# Designing a minibinder for a SnoaL-like enzyme from Nonomuraea maritima

How does a small protein hold on to a surface that offers so few large side chains? The target here was a predicted SnoaL-like aldol condensation-catalyzing enzyme from Nonomuraea maritima. Its site combined an alanine-rich helix, a glycine-containing loop with exposed backbone, and scattered charged residues.

Target sequence: MTDNKSIVQQALTALVATGDVDALAPLLRDDFVHHRPDSTSASKAEWLAAVRAALVPLAGMHVEIQHLLADGDHVVMHSRRRLPGGTAEIAVVDVWRLDDGLIAEAWEIIEPVSRAAANLTWWEPADH

Starting binder, 63 residues: NRYVAELEAFIEENPRYGFLANMLRAVLYAALDSDDPEEREHYYDLFERLLEAYREAIEELRQ

The predicted pose of the binder on its target:
């Protein structure tokens, strides 16, 4: 049986390394939901459309996995990614929940590295 | 800045697709925070291409 980490690595490969949405789609449950920090969410069809739309403009994005952790039904992937054509980087945390060997839910946090210093004092009142 | 206005308009026009805004915002910040004029122009161009691709995807979903 393929373990949950391997399934997530397959999804990452399909998403970033090969840009093969047809290989990504069967890894997701039909009722898959992708959540964002602002409480918005995307259905499987909506999320896959976004992935397909981004393939060309984001082609060549470099992804370095820094941590890949699993606990029960959840896999957490912490990565550093470089946007194509330049030096800009983002830090990304993806949390995946799997059910019966398929990805059922995902959460994603994206932090532009150039803005990380502003977050060092997030507990303080804004002083703009 | 017209790129910030374009992102805000996209979010307003497509409230169900706010989830796309985070990647658009990350690319926009890459442009805004770049010290290199050529890199900055590249990331503004990338922002426009990604925004257009997302708009096309949304239109296809509505059909």
């Amino acid at each position: 049986m393929t373990d949950n980490k391997s399934i997530v690595q397959q999804a990452l490969t399909a998403l970033v390394a090969t840009g093969d949405v047809d290989a990504l789609a069967p890894l997701l449950r039909d009722d898959f939901v992708h959540h964002r920090p602002d409480s918005t969410s995307a259905s499987k069809a909506e999320w896959l459309a976004a992935v397909r739309a981004a393939l060309v403009p984001l082609a060549g994005m470099h992804v370095e996995i820094q941590h890949l952790l699993a606990d029960g039904d959840h896999v957490v992937m912490h990565s550093r990614r470089r946007l194509p054509g330049g030096t800009a980087e983002i830090a990304v945390v993806d949390v995946w929940r799997l059910d019966d060997g398929l990805i059922a839910e995902a959460w994603e946090i994206i932090e532009p590295v150039s803005r990380a210093a502003a977050n060092l004092t997030w507990w303080e009142p804004a002083d703009h | 800045n017209r790129y910030v206005a374009e992102l805000e308009a996209f979010i307003e026009e497509n409230p169900r697709y706010g989830f796309l805004a985070n990647m658009l915002r990350a690319v926009l910040y890459a442009a805004l925070d770049s010290d290199d004029p050529e890199e900055r122009e590249h990331y503004y161009d990338l922002f426009e291409r990604l925004l257009e691709a997302y708009r096309e995807a949304i239109e296809e979903l509505r059909q």

The binder's third helix lay along the target's alanine-rich helix and reached its Leu83 to Ala88 loop, while the second helix ran from target Arg36 to Arg115. Every structure and outcome here came from computational prediction, and none was measured in a laboratory. Mutations were always in the binder, and each variant was built on, and compared with, the best design so far.

1. The first variant combined Glu39 to His with Ala57 to Trp. Glu39 had hydrogen-bonded to target Thr87, and Ala57 had rested against target Ala49. Predicted binding was far weaker, and the binder could not be placed reliably. Tryptophan may have been too bulky beside the target helix, but the loss of the glutamate could also have mattered.

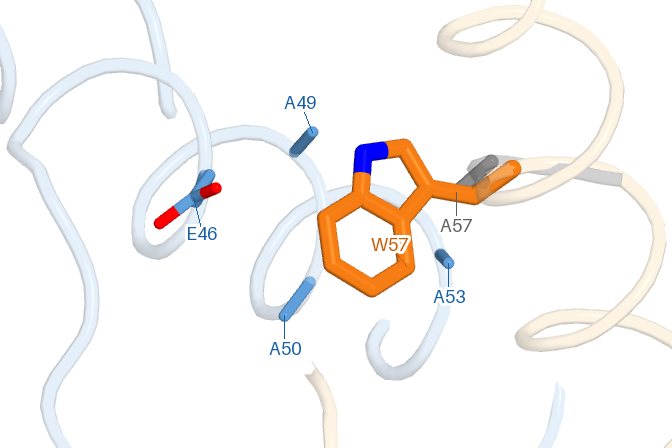
Ala57 to Trp, with the old side chain in gray, the new one in orange, and target Glu46, Ala49, Ala50 and Ala53 in blue. In every panel, a dashed line is a polar contact in that particular model; some don't hold up in repeat predictions, and the text doesn't count them.

2. Next came Tyr17 to Pro and Phe19 to Tyr. Tyr17 had touched target Glu46, and Phe19 had lain against target Arg36 and Ala42. Predicted binding was about the same. Proline made no lasting contact, while Tyr19 added contacts with target Glu46 and Ala50, so a loss and a gain may have cancelled.

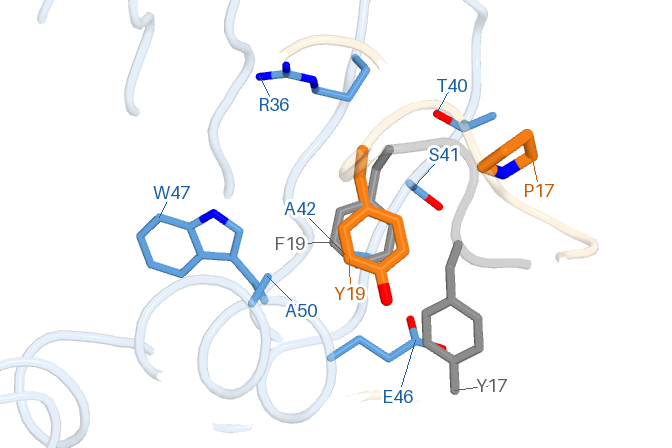
Phe19 to Tyr and Tyr17 to Pro, with target residues including Arg36, Ala42 and Glu46.

3. Tyr43 to Met was paired with Leu50 to Trp. Tyr43 had nestled into the target loop and hydrogen-bonded to its backbone, while Leu50 had met target Ala54 and Pro57. The pair was expected to reduce affinity greatly. No dependable arrangement of the complex emerged, leaving both the lost ring at 43 and the added bulk at 50 as suspects.

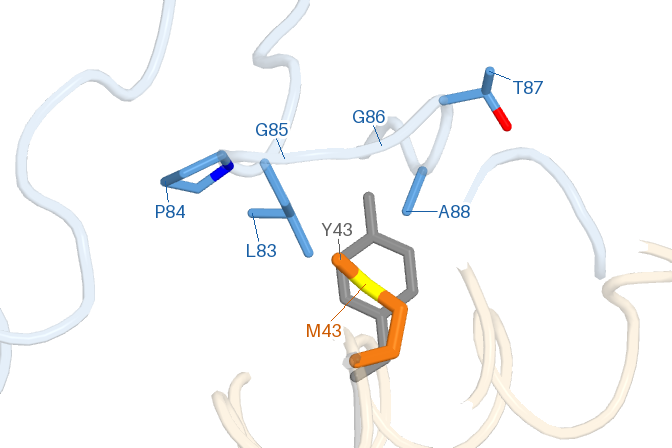
Tyr43 to Met beside the target loop from Leu83 to Ala88.

4. Ala30 to Gly and Arg49 to Tyr altered two residues on the fringe. Ala30 had grazed target Leu83 and Ala88, and Arg49 had brushed target Val56 and Pro57. Predicted affinity was essentially unchanged. Tyr49 settled more fully against those last two residues, but with no net benefit alongside the glycine, and the starting design stayed in place.

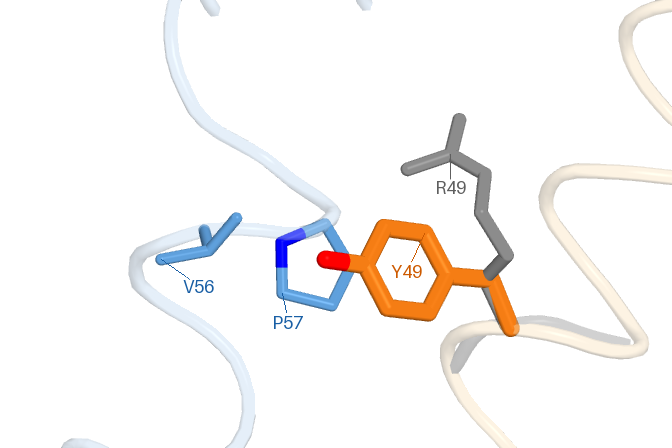
Arg49 to Tyr beside target Val56 and Pro57.

5. Leu20 to Tyr came with Leu46 to Ile. Leu20 had only just reached target Ala50, while Leu46 had contacted target Pro57, Leu58 and Pro84. Predicted binding was stronger, and both mutations were carried forward. Tyr20 lay against target Ala50 and hydrogen-bonded to the backbone of target Glu46, whereas Ile46 kept only the Pro84 contact. The tyrosine's new hold on the helix seemed the likelier cause, although the two were not tested separately.

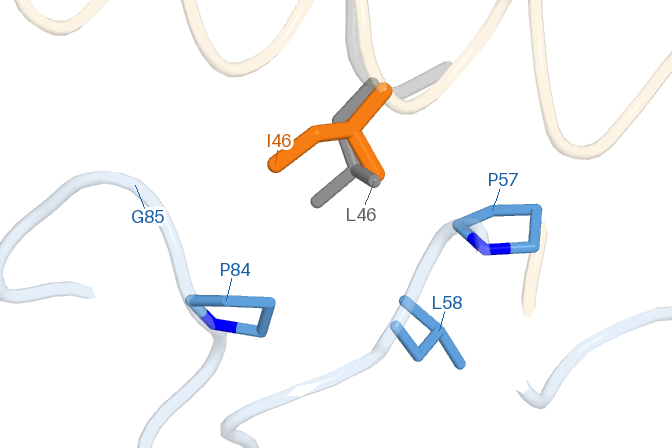
Leu46 to Ile among target Pro57, Leu58, Pro84 and Gly85.

6. His42 to Tyr replaced a residue that had touched target Gly85 and hydrogen-bonded to its backbone. This was expected to reduce affinity. Tyr42 kept the contact without the bond, and binder Tyr43 lost its bond to target Leu83. The smaller histidine ring probably placed its polar atoms better against the loop.

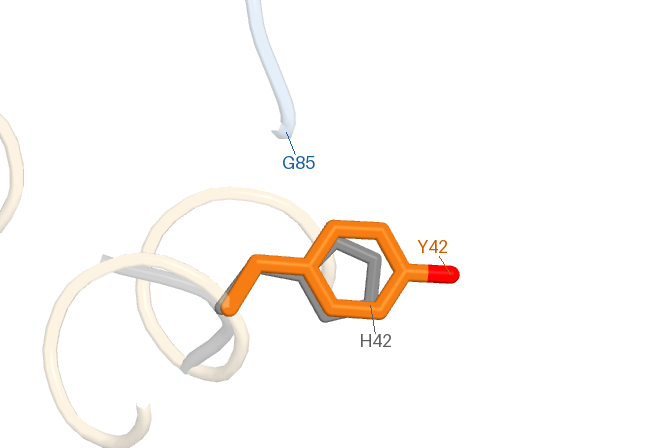
His42 to Tyr beside target Gly85.

7. Glu39 to Arg was tried with Leu50 to Val. The glutamate had bonded to both the backbone and side chain of target Thr87, and the leucine had covered target Ala54 and Pro57. Predicted binding was much weaker. Arg39 scarcely reached the loop, and Val50 traded target Ala54 for Leu58. Arginine's side chain cannot accept hydrogen bonds as a carboxylate does, which may explain part of the loss.

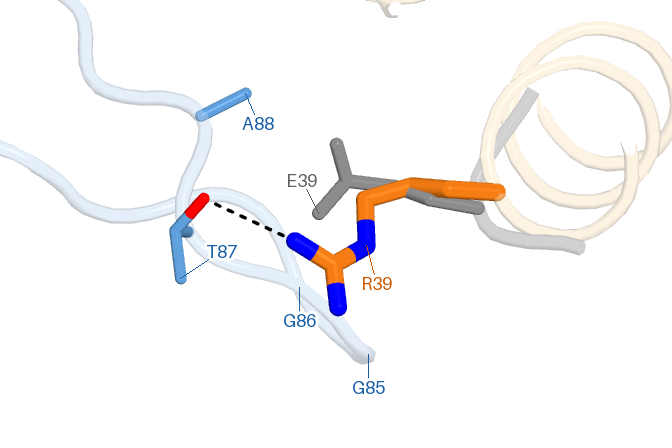
Glu39 to Arg near target Gly85, Gly86, Thr87 and Ala88.

8. Ala5 to Arg changed a position in the first helix that had no consistent contact with the target. Predicted binding stayed about level. Arg5 made no lasting contact either, and although contacts shifted around binder Phe19, the position was probably too remote to matter.

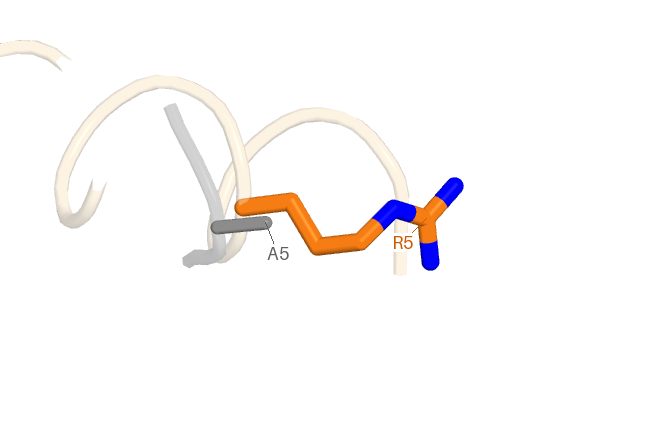
Ala5 to Arg, with no target residue near enough to be drawn.

9. Tyr43 to His accompanied Leu61 to Phe. Tyr43 had bonded along the target loop, and Leu61 had leaned on target Ala45, Glu46 and Ala49. Predicted binding was weaker. Phe61 kept the same partners, but His43 touched only target Leu83 and made none of the backbone bonds, suggesting that the smaller ring filled the loop poorly.

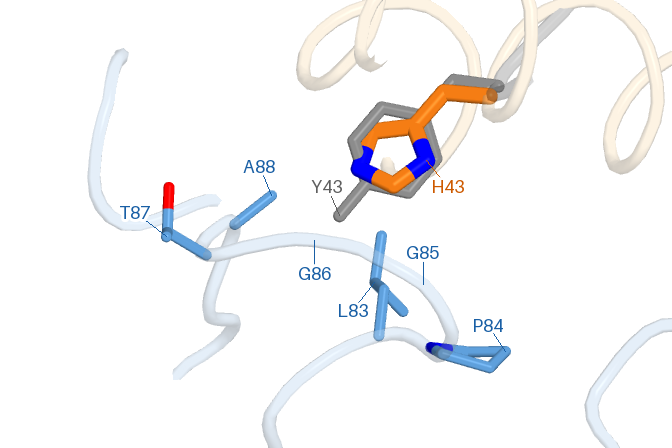
Tyr43 to His against target residues Leu83 through Ala88.

10. Ala57 to Leu, on its own, enlarged the side chain facing target Ala49. It was expected to reduce affinity sharply. Leu57 also reached target Ala50, but binder Tyr17 lost its contact with target Glu46, and Tyr20 lost its bond to the same residue. The extra bulk likely disturbed the close fit between the helices.

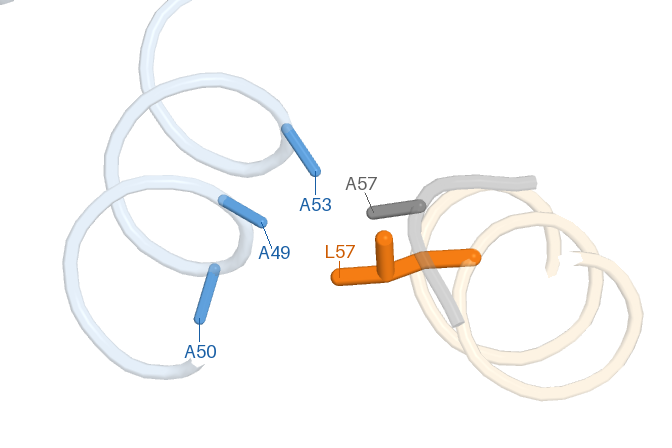
Ala57 to Leu facing target Ala49, Ala50 and Ala53.

11. Met23 to Phe was combined with Ala57 to Arg. Met23 had touched target Ile110, and Ala57 target Ala49. Predicted binding was far weaker. Phe23 added a contact with target Leu58, while Arg57 came close to target Arg52. Crowding and repulsion between like charges at 57 were plausible causes, though the phenylalanine could have contributed.

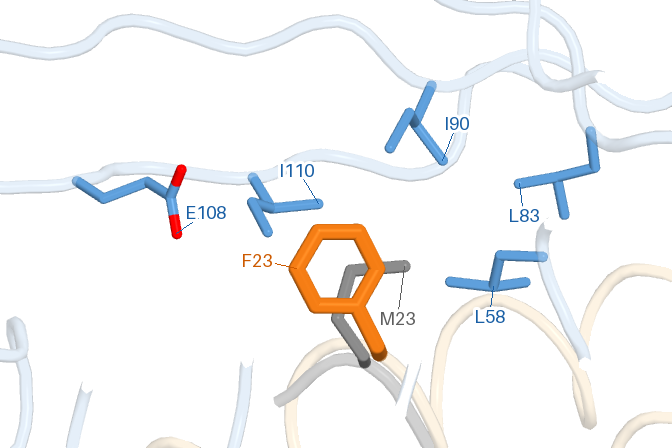
Met23 to Phe, with target residues including Leu58, Ile90 and Ile110.

12. Asn22 to Val and Tyr43 to Trp changed one residue lying against target Arg36 and another bonded to the target loop. Expected affinity was about the same. Val22 added target Ile110, and Trp43 covered much of the loop without the tyrosine's hydrogen bonds. Broad aromatic contact may therefore have been enough at 43, unless the valine offset a loss.

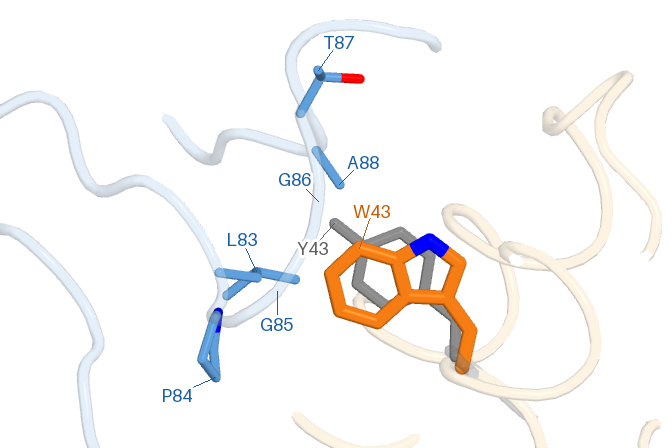
Tyr43 to Trp beside the target's Leu83 to Ala88 loop.

13. Tyr20 to Arg and Leu50 to Glu both faced the target helix, where Tyr20 had engaged Glu46 and Ala50, and Leu50 had met Ala54 and nearby Pro57. Predicted binding fell steeply. Arg20 formed a salt bridge with target Glu108 but gave up the backbone bond, and Glu50 sat against the leucine's former nonpolar partners. The lost bond and the cost of stripping water from a charge probably outweighed the new bridge.

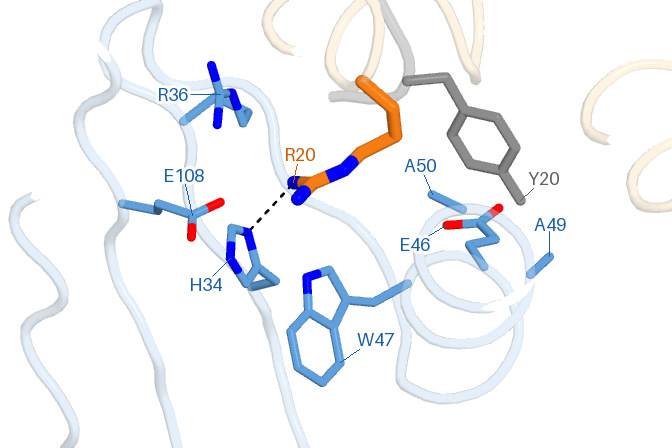
Tyr20 to Arg, with target residues including Glu46, Ala50 and Glu108.

14. Phe19 to Ser and Asn22 to Ser shortened two side chains touching target Arg36. Phe19 had also contacted target His34, Trp47 and Ala50. The pair was expected to enhance affinity, and both serines joined the best design so far. Each still touched Arg36, but the ring's other contacts vanished, so the contacts did not explain the gain.

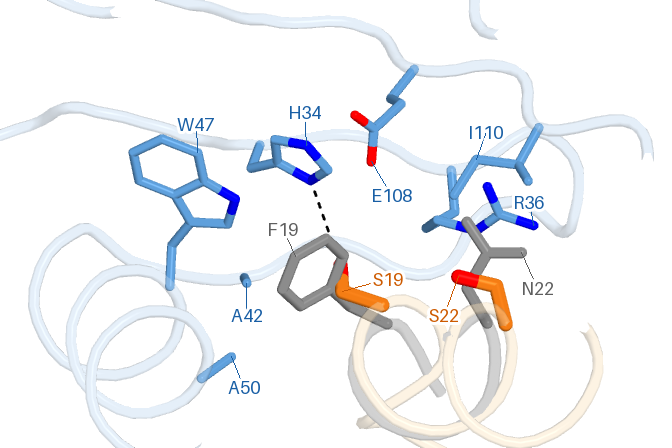
Phe19 to Ser and Asn22 to Ser, with target residues including His34, Arg36 and Trp47.

15. Tyr43 to Lys was joined by Leu61 to Val. Tyr43 had spanned the target loop, and Leu61 had contacted target Ala45, Glu46 and Ala49. Predicted binding was much weaker, with no trustworthy placement of the binder. Removing a ring at one end of the third helix and shortening a side chain at the other may have loosened both ends.

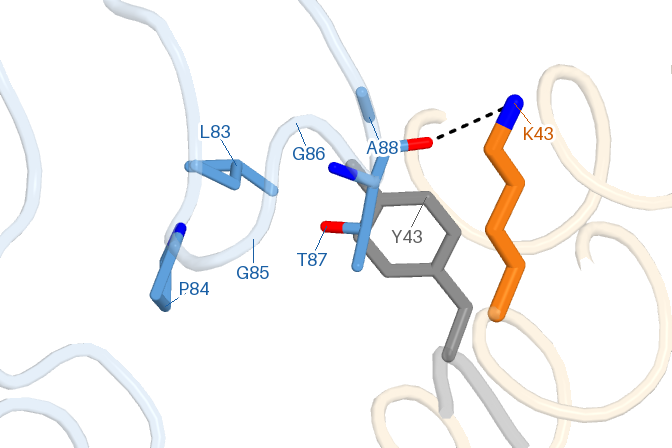
Tyr43 to Lys near target residues Leu83 through Ala88.

16. Tyr20 to Phe was then paired with Tyr43 to Lys. Tyr20 had by now bonded to the backbone of target Glu46 and Ala50, and Tyr43 to that of the loop. This variant was expected to reduce affinity greatly. Phe20 stayed against the helix without hydrogen bonds, and Lys43 touched only target Ala88. Either loss could have been responsible.

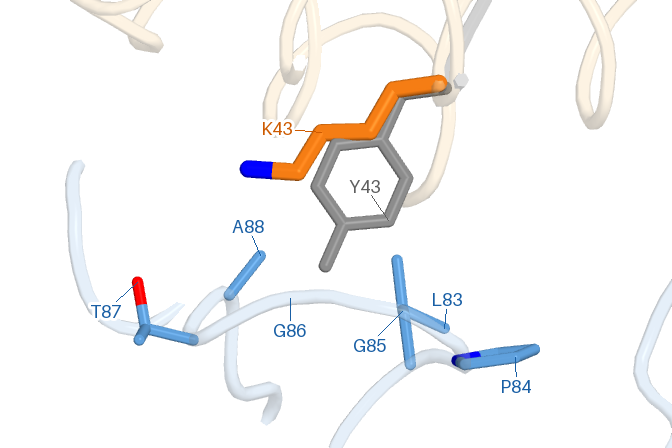
Tyr43 to Lys at the target loop, including Leu83, Gly86 and Ala88.

17. Tyr20 to Gln changed only the residue bonded to the backbone of target Glu46 and Ala50. Predicted binding was far weaker. Gln20 still touched Ala50 but made neither bond, and binder Tyr43 lost part of its hold on the loop. Polarity alone apparently could not replace a hydroxyl held out on a rigid ring.

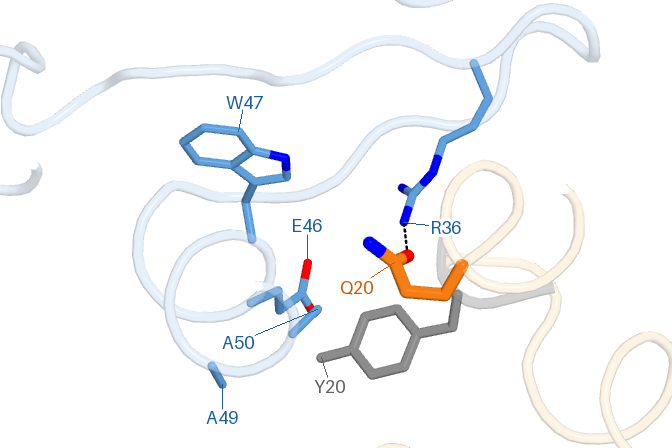
Tyr20 to Gln, with target residues including Glu46, Trp47 and Ala50.

18. Met23 to Asp put a charge where methionine had been only skimming target Leu58 and Leu83. Predicted binding was stronger, and the mutation was kept. Asp23 formed a salt bridge with target Arg36, and binder Ser19 gained a backbone hydrogen bond to the same arginine. Pairing with that charge was probably worth more than a loose hydrophobic contact.

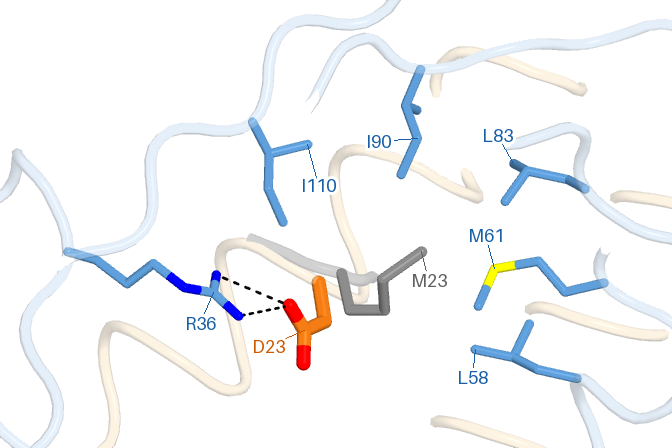
Met23 to Asp, with target residues including Arg36, Leu58 and Leu83.

The best design overall carried Phe19 to Ser, Leu20 to Tyr, Asn22 to Ser, Met23 to Asp and Leu46 to Ile. Its predicted binding was far stronger than that of the starting design, and its interface was modelled with confidence.

Final sequence: NRYVAELEAFIEENPRYGSYASDLRAVLYAALDSDDPEEREHYYDIFERLLEAYREAIEELRQ

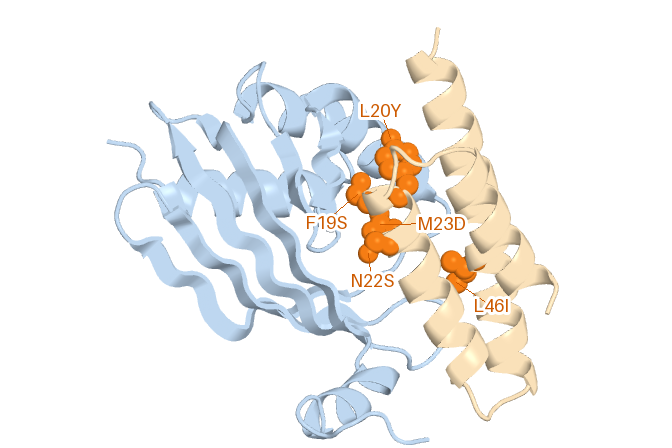
The final complex, with the target in pale blue, the binder in pale orange and side chains that differ from the start as orange spheres.

So what did this target want from a binder? Around target Arg36, the predictions favored small polar residues, with serines at binder positions 19 and 22 and an aspartate at 23 to pair with the charge. Along the target's alanine-rich helix, they favored tyrosine at 20 to reach the backbone and a small alanine at 57. Leucine remained the choice at 50 and 61, though replacements there were tried only alongside other mutations.

At the target loop, the predictions favored binder Glu39 and His42 as hydrogen-bonding partners and a large aromatic residue at 43, either tyrosine or possibly tryptophan, with Ile46 against target Pro84. Binder Tyr29 and Asp33 held the patch around target Arg115 but were never varied. The changes to avoid, as far as the paired mutations allowed a judgment, were bulk at 57, charge at 50, smaller or flexible side chains at 20 and 43, and substitutions that gave up the hydrogen bonds at 39 and 42.